# Nanobody swaps at the RsmD interface

The target is 16S rRNA (guanine(966)-N(2))-methyltransferase RsmD from Caldibacillus debilis.

Target sequence: MRVISGSRKGRKLHAVPGWNTRPTADRVKEAIFNMIGPYFSGGMGLDLFAGSGALGIEGLSRGLDKVIFVDHDRSAVQTIKRNLELCDLAQQAEVFKTDWKRALASIARKKLSFQVIWCDPPYEMNVYREVMAWANQHGTLAEEGVLVCEHKRELPLPEKCGDLIRFKHGEYGITAVSVYIKMGGAQDGTDCRLSGQF

Starting nanobody (VHH), numbered sequentially rather than by an antibody scheme: EVQLVESGGGLVQPGRSLTLSCAASGFTFEQYIMGWYRQAPGKQRELVAAISNDGAILIDSVRGRFTISRDNAKNSIYLQMNSLRPEDTALYYCARTEGIIALRGGVDYWGQGTQVTVSS

Co-folded model of the target and the binder:
């Protein structure tokens, strides 16, 4: 696993010990950044289920000013910090060992908003609807911000949820990526209907 | 070489319709996000609508009146503009971007623009 592009291209990243599920990370990560970037002219990112920090670190390498990394797991937080040091990116990061709900509540109180939010929870944690609801109601996405959801292909996410509209979608083996954009205001309330299940 | 050629602009009365077209060449069309932007006199260029293979968005002021569509076989995008208002008067540009973030300040190619004038 490595930084694919930007100022830290080629730097190696450690995986979280004991989380050795098959890393499709480099190929899926490249696809994600092709959908949303490929480069940024500043702004903030939120890596909400950060794991090793691979997504947030790639965002920093590609031009984000700052990334907040959140994970509940101690080994993940230690791995994120190690990877940030290896990339000389520690000064552009804040790393929190906390529950994602507590993190979003703190973000809302501080009135922080993000150009990119990555939502890559463990697949058994079906939290996507709650994260979308937070993004809609608490102003956590900047005006042209994006929410990137990495999920199982067999678990489709909604085509829209309030002001969030799925603008890009891709499938990579058993993994799917759905990218939501917040553009304009919704005329009705939250509408998280799927074209199928969910 | 990338080329974006807009057509379909003109002078129309309020409440009427126009369809703008943009013919693209010189790149793998279906892999890119395409957009319509407009610049009214004395104002900055603003996004009107954007389209990928997977979805489309419109700004609030045109939602319900305008529709963006894409024909990959013809390497073209279209903007159907219904119920036109004087405030829709602008030079309309076709644009290509590589990613979503670039929609607001990172457009890599612009067309020459086509004028839409809505006057009573």
């Amino acid at each position: 696993m490595r930084v694919i592009s930007g100022s830290r291209k080629g730097r190696k990243l450690h995986a979280v010990p004991g989380w050795n599920t098959r890393p499709t990370a480099d190929r899926v990560k490249e696809a994600i950044f092709n959908m949303i970037g490929p480069y940024f002219s500043g702004g903030m990112g939120l890596d909400l289920f950060a794991g090793s920090g691979a997504l947030g670190i790639e965002g920093l390498s590609r031009g984000l000013d700052k990334v907040i990394f959140v994970d509940h797991d101690r080994s993940a937080v230690q791995t994120i910090k190690r990877n940030l040091e290896l990339c000389d990116l520690a000064q552009q990061a804040e790393v929190f060992k906390t529950d994602w709900k507590r993190a979003l509540a703190s973000i809302a109180r501080k009135k922080l908003s993000f150009q990119v939010i990555w939502c890559d929870p463990p697949y058994e944690m079906n939290v996507y609807r709650e994260v979308m609801a937070w993004a809609n109601q608490h102003g956590t996405l900047a005006e042209e911000g994006v929410l990137v959801c990495e999920h199982k292909r067999e678990l489709p996410l909604p085509e829209k949820c309030g002001d969030l509209i799925r603008f890009k979608h891709g499938e990579y083996g058993i993994t799917a990526v759905s990218v939501y954009i917040k553009m304009g205001g919704a005329q009705d309330g939250t509408d998280c209907r799927l074209s199928g299940q969910f | 070489e990338v080329q974006l050629v807009e057509s379909g602009g003109g002078l129309v009365q309020p409440g009427r319709s126009l369809t703008l077209s943009c013919a693209a060449s010189g790149f793998t069309f279906e892999q890119y996000i395409m957009g319509w932007y407009r610049q009214a006199p004395g104002k900055q260029r603003e996004l009107v609508a954007a389209i990928s293979n997977d979805g489309a968005i419109l700004i609030d002021s045109v939602r319900g009146r305008f529709t963006i569509s894409r024909d990959n076989a013809k390497n073209s995008i279209y903007l159907q503009m219904n119920s036109l208002r004087p405030e829709d008067t602008a030079l309309y540009y076709c644009a290509r971007t590589e990613g979503i973030i670039a929609l607001r300040g990172g457009v890599d190619y612009w067309g020459q623009g086509t004028q839409v004038t809505v006057s009573s």

All structures and binding effects here are computed predictions, and none has been measured.

## CDR2 side chains and the CDR3 loop

Trial 1 pairs I51W with I57V in the binder's CDR2. Ile51 only grazes target Phe167, while Ile57 rests against target Ile165, Phe167, Ile181 and Met183. After these swaps, the binder is predicted to hold the target more loosely than the starting design, which remains the incumbent. The variant has no reliable pose. Valine may cover that hydrophobic patch less well, or tryptophan may disturb the loop, but the two effects cannot be separated.

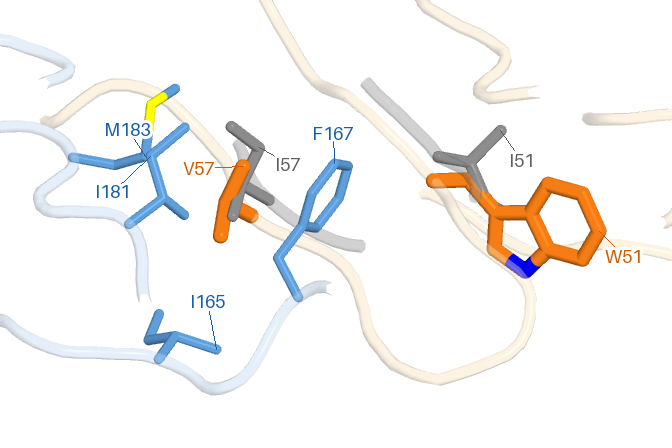
I51W and I57V near target Ile165, Phe167, Ile181 and Met183, with old side chains gray, new ones orange and target residues blue. These views use one predicted model apiece and draw its polar contacts as dashes; the description keeps to bonds found in a majority of the models.

Trial 2 makes R104E in CDR3, where the binder's Arg104 lies against target Glu144. Carrying this swap, the binder is expected to bind less readily. Its new contacts are uncertain, but repulsion is a reasonable inference, since the swap brings a negative charge toward target Glu143 and Glu144.

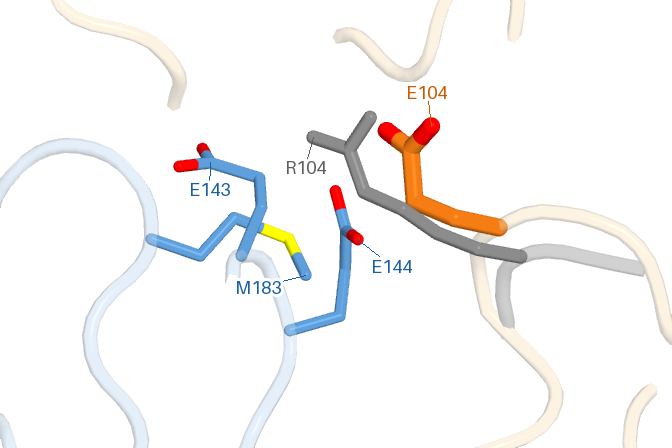
R104E beside target Glu143, Glu144 and Met183.

Trial 3 is I101L, also in CDR3. The binder's Ile101 shares a backbone hydrogen bond with target Ile36 and touches both that residue and target Phe40. If leucine is introduced, the predicted verdict is essentially no change, so the incumbent stays. Leucine keeps the same bond and the same neighbours, which suggests that either branching pattern can serve this hydrophobic spot.

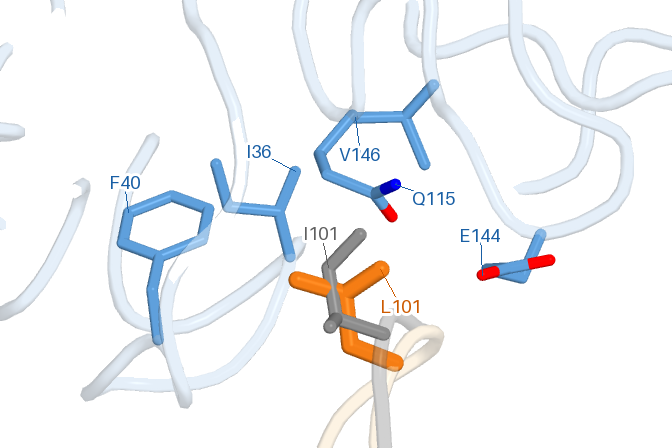
I101L with target Ile36, Phe40 and Val146.

## Around target Phe167

Trial 4 makes S52I in CDR2. The binder's Ser52 sits against target Phe167 and hydrogen-bonds to its backbone. The S52I variant is predicted to bind far less avidly than the incumbent, and it cannot be placed with confidence. Isoleucine has no hydroxyl and adds bulk, so it probably suits a close approach to the target's backbone poorly.

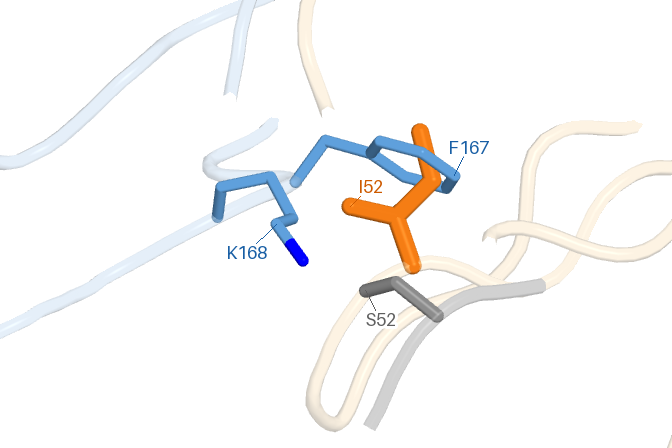
S52I overlaid on the incumbent's pose, with target Phe167 and Lys168.

Trial 5 combines S52D, at that same serine, with I100L in CDR3. The binder's Ile100 forms a backbone hydrogen bond with target Met35 and nestles among target Val146, Phe167, Lys168, Val179 and Ile181. If you make both swaps, predicted binding goes down sharply. No dependable pose emerges. Charged aspartate cannot donate a side-chain hydrogen bond as serine can, which may matter, although either swap could contribute.

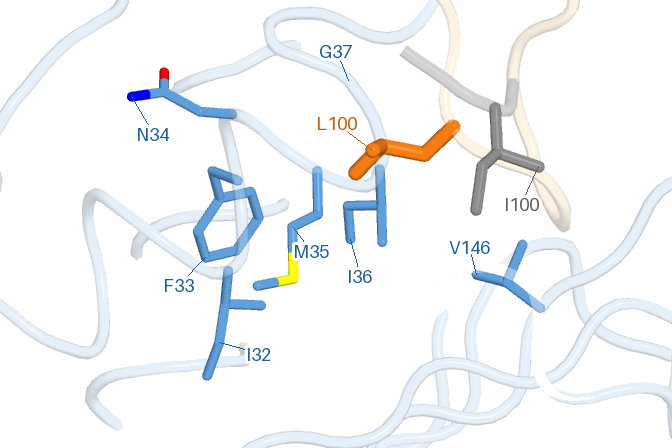
I100L from the double variant, overlaid on the incumbent's pose near target Met35, Ile36 and Val146.

Trial 6 puts S52D together with G55Y. The binder's Ser52 bonds to target Phe167, while its CDR2 neighbour Gly55 only brushes target Arg166 and Phe167. With this pair, the modelled binder holds the target much less firmly and finds no convincing position on it. Aspartate is a natural suspect because the previous trial shares it, but the tyrosine's own effect is unknown.

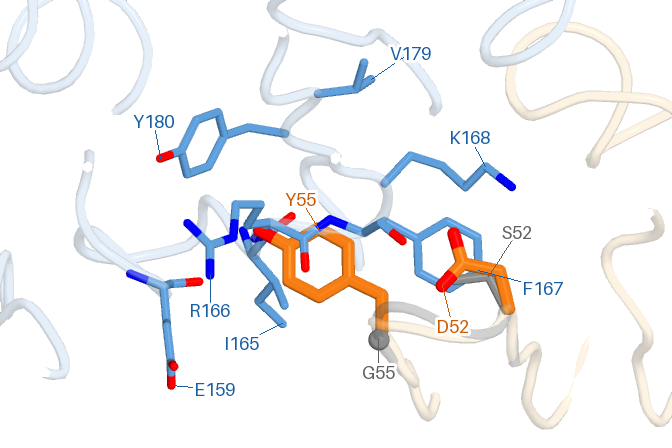
S52D and G55Y overlaid on the incumbent's pose, near target Arg166, Phe167 and Lys168.

Trial 7 takes I100L alone, changing the binder side chain that meets the hydrophobic patch around target Val146 and Phe167. After this swap, the binder is predicted to hold on more loosely than the incumbent. The pose is unresolved, but leucine has the same volume and branches farther from the backbone, so shape is the likely issue. The loss is milder than in trial 5, implying that S52D adds a cost there.

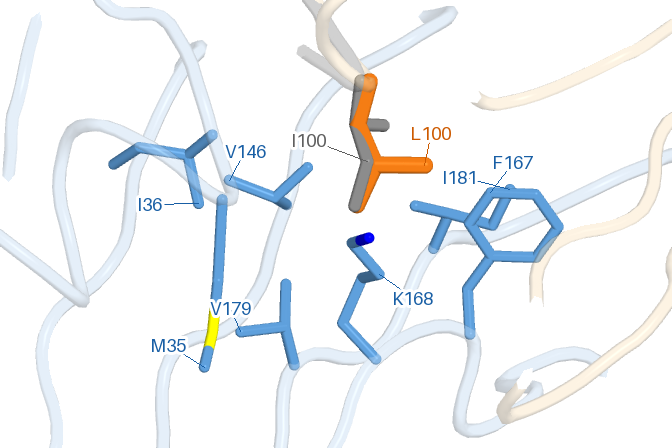
I100L among target Met35, Val146, Phe167, Val179 and Ile181.

Trial 8 is S52M, replacing the binder serine that bonds to the backbone of target Phe167. Bearing methionine, the binder is expected to bind much less readily, and its contacts cannot be trusted. Flexibility apparently does not make up for a longer side chain that lacks serine's hydroxyl.

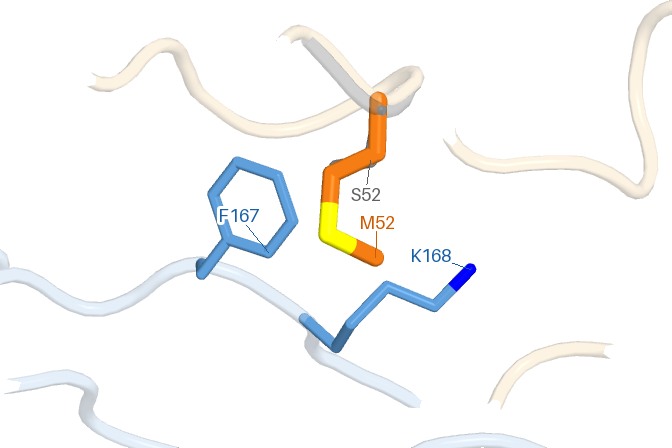
S52M superimposed on the incumbent's pose beside target Phe167 and Lys168.

Trial 9 makes G55P, where the binder's glycine lightly touches target Arg166 and Phe167. If proline is introduced, the computed verdict is severe impairment, with no clear binding geometry. Proline restricts the backbone and removes its amide hydrogen, so it may distort the CDR2 turn that presents the neighbouring contact residues.

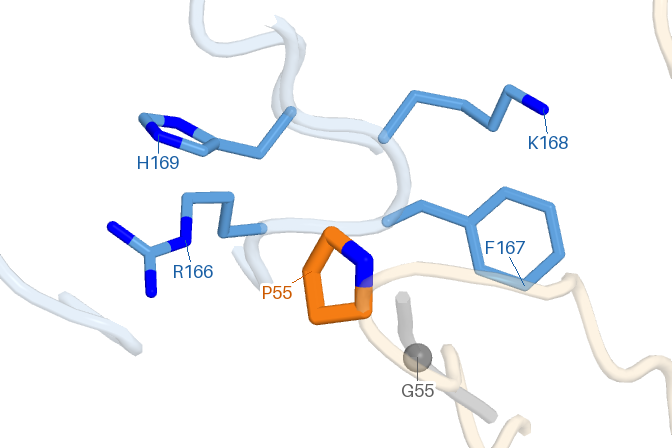
G55P overlaid on the incumbent's pose along target Arg166, Phe167, Lys168 and His169.

Trial 10 is I51F, at the binder isoleucine that has only marginal contact with target Phe167. This variant is predicted to bind far less avidly than the incumbent and has no settled pose. So faint a contact hardly explains the loss, and Ile51 may instead support the shape of CDR2. Size alone is not the answer, since the larger tryptophan, alongside I57V, costs less in trial 1.

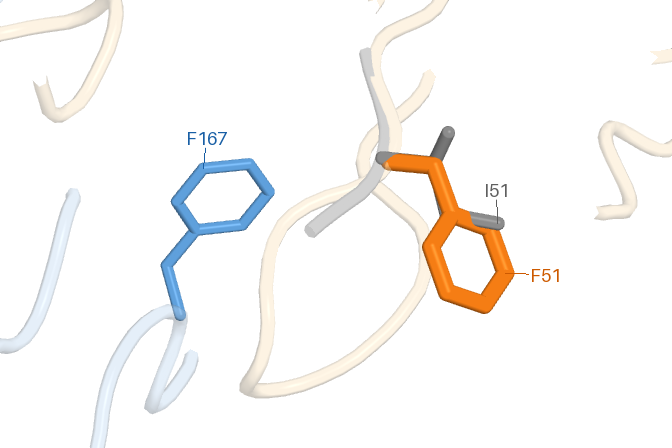
I51F superimposed on the incumbent's pose near target Phe167.

Trial 11 makes S52V, again at the binder's hydrogen bond to target Phe167. If you make this swap, modelled binding goes down steeply, and the placement becomes uncertain. Valine is only modestly larger than serine, so even a small branched, nonpolar group seems a poor substitute for the hydroxyl.

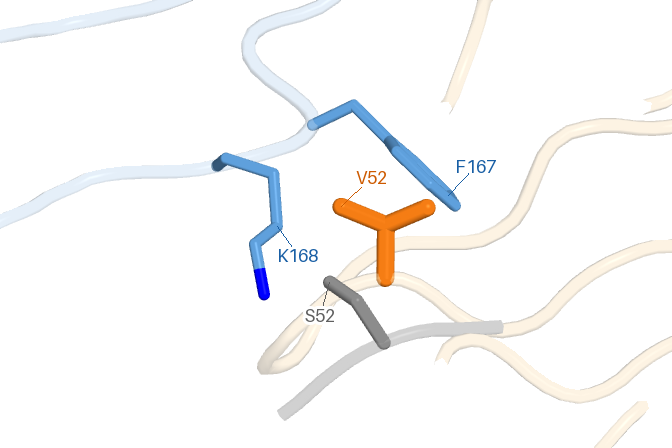
V52 from the S52V swap, overlaid on the incumbent's pose with target Phe167 and Lys168.

Trial 12 is G55A, adding a methyl group to the binder residue that skims target Arg166 and Phe167. With alanine, the binder is predicted to hold the target more firmly, and this variant becomes the incumbent. Ala55 now rests against target Phe167. Nearby, binder Ala56 gains contact and a backbone hydrogen bond with target Gln187, and binder Ile57 reaches target Gly185. The methyl probably adds useful nonpolar surface, and it may steady the turn without restricting it as severely as proline.

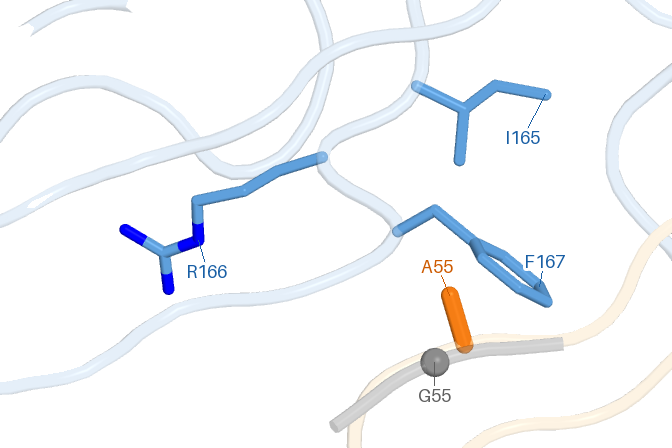
G55A beside target Ile165, Arg166 and Phe167.

## Backbone contacts at target Gly37 and Phe167

Trial 13 adds G99Q and R104L to the Ala55 incumbent. In CDR3, Gly99 makes a backbone-to-backbone hydrogen bond with target Gly37, and Arg104 leans on target Glu144. After both swaps, the binder is expected to hold on far more loosely, with no credible pose. Glutamine may crowd a spot where the two backbones meet, and leucine removes a positive charge beside an acidic patch. Neither can be singled out.

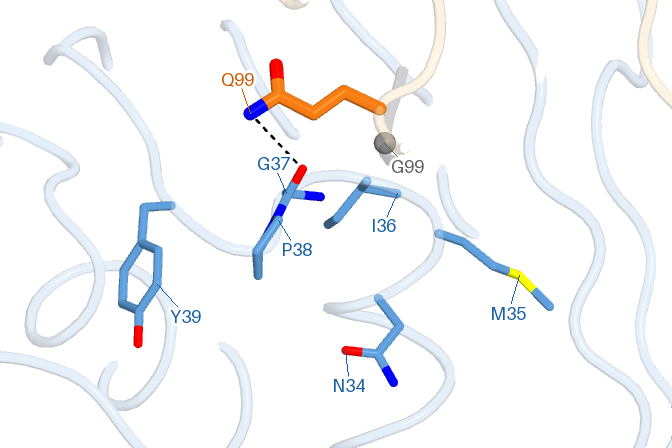
G99Q near target Met35, Ile36, Gly37 and Pro38.

Trial 14 makes S52Y at the binder serine tucked against target Phe167. Given tyrosine, the binder is predicted to bind much less readily. There is no trustworthy pose to inspect, but a hydroxyl alone seems insufficient. Tyrosine carries it at the far end of a ring, presumably too distant to reproduce serine's bond to the target backbone.

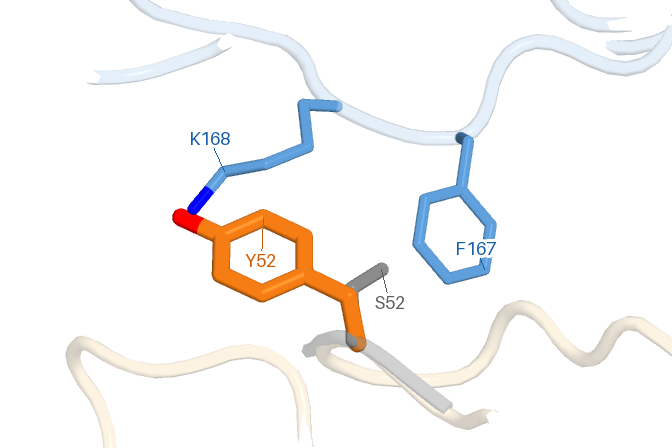
S52Y overlaid on the incumbent's pose next to target Phe167 and Lys168.

Trial 15 pairs I51M with G99L. The binder's Ile51 scarcely meets target Phe167, whereas Gly99 bonds through its backbone to target Gly37. If both are introduced, the predicted verdict is heavy impairment, and the complex is poorly defined. Both variants that replace Gly99 fare badly, consistent with little room for a side chain, though each carries a second swap that could be responsible.

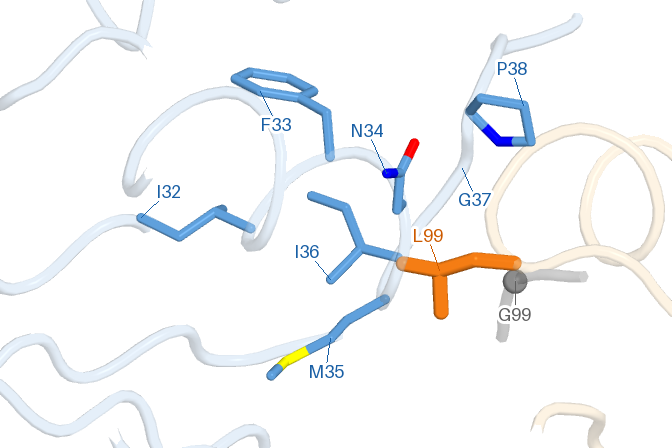
G99L from the double variant, overlaid on the incumbent's pose near target Met35, Ile36, Gly37 and Pro38.

## The tip and base of CDR3

Trial 16 combines T97V with I100V. The binder's Thr97 has no consistent contact with the target, while Ile100 bonds to target Met35 and touches target Val146, Phe167, Lys168, Val179 and Ile181. This variant is predicted to bind more avidly than the incumbent, so both swaps carry forward with Ala55. Val97 likewise makes no steady contact. Val100 keeps the backbone bond, but its packing narrows to target Val146 and Phe167, so the contacts do not explain the gain. Valine preserves isoleucine's branching next to the backbone, which may be why it is accommodated where leucine is not. The benefit could come from either swap.

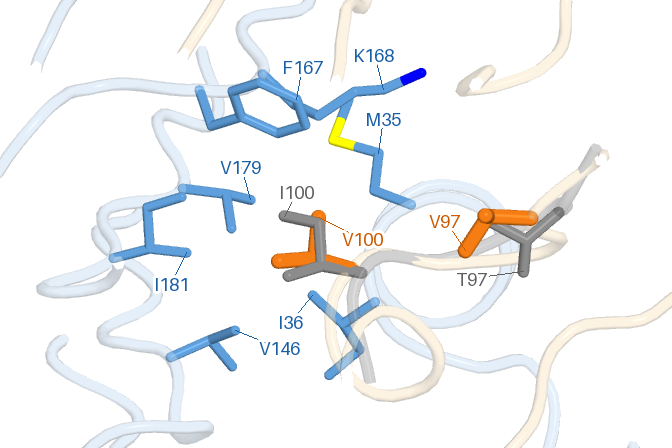
T97V and I100V, with target Met35, Val146, Phe167, Val179 and Ile181.

Trial 17 makes V100W, replacing the binder valine that bonds to target Met35 and sits against target Val146 and Phe167. If you make this swap, computed binding drops a long way, and no reliable pose remains. The indole ring is probably too bulky for the patch and may push the neighbouring CDR3 backbone away from its hydrogen-bond partners.

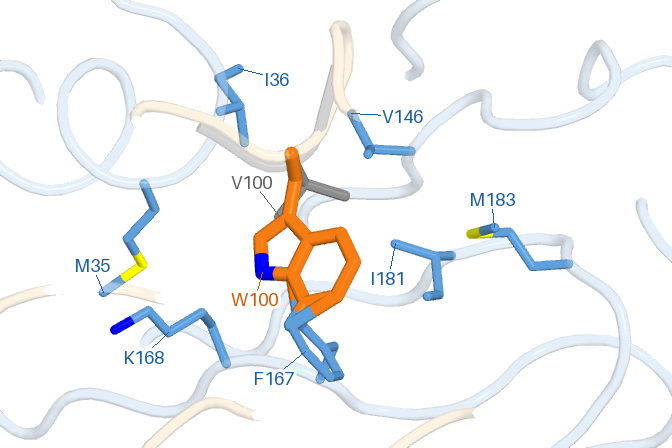
V100W among target Met35, Val146, Phe167 and Ile181.

Trial 18 is D108L at the base of CDR3, where the binder's Asp108 has no lasting contact with the target. With leucine, the modelled binder holds the target more firmly and becomes the incumbent. Leu108 has no steady contact either, but the interface shifts elsewhere. Binder Val100 picks up target Val179, and binder Leu103 meets target Phe167. Meanwhile, binder Ile57 loses its contact with target Gly185, binder Leu58 loses its backbone bond to the same residue, and binder Glu98 leaves target Pro38. The effect is presumably indirect, perhaps through a change in how CDR3 sits.

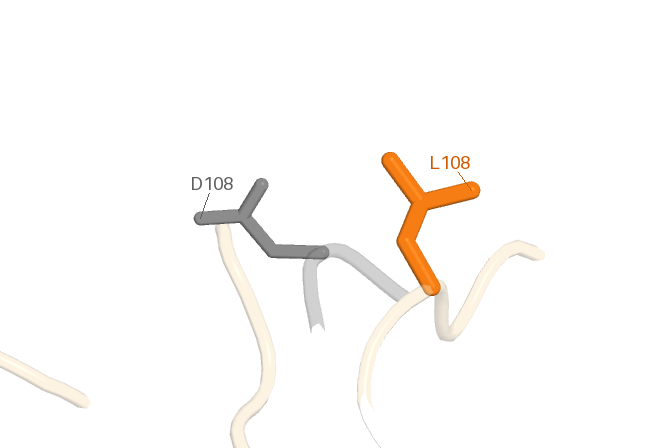
D108L, with no target residue close enough to be drawn.

## The interface as a whole

The best design overall comes from trial 18 and carries G55A, T97V, I100V and D108L. It is predicted to bind far better than the starting design, and its interface is modelled with confidence.

Final sequence: EVQLVESGGGLVQPGRSLTLSCAASGFTFEQYIMGWYRQAPGKQRELVAAISNDAAILIDSVRGRFTISRDNAKNSIYLQMNSLRPEDTALYYCARVEGVIALRGGVLYWGQGTQVTVSS

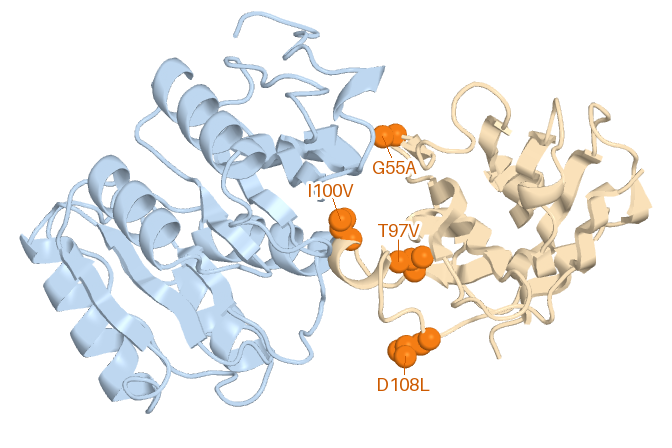
The whole final complex, with the target pale blue, the binder pale orange and the side chains changed from the start as orange spheres.

The predictions favor a binder that surrounds target Phe167, here with Ile33, Ser52, Ala55, Ile57, Val100 and Leu103, while the backbone of binder residues 99 to 101 hydrogen-bonds to target residues 35 to 37. In CDR2, they favor serine's small hydroxyl side chain at 52 and alanine at 55. Isoleucine is the safest choice at 51, and also at 57, where it covers a hydrophobic patch, although 57 is never changed alone.

In CDR3, they favor a compact beta-branched residue at 100 and accept isoleucine or leucine at 101. Arginine suits 104, where it forms a salt bridge with target Glu143 in the final model. Glycine at 99 and valine at 97 rest on evidence from paired swaps only, while leucine is preferred over aspartate at 108 despite making no steady target contact.

The binder changes to avoid, on these predictions, are larger side chains at 52, phenylalanine at 51, proline at 55, leucine or tryptophan at 100, and a negative charge at 104.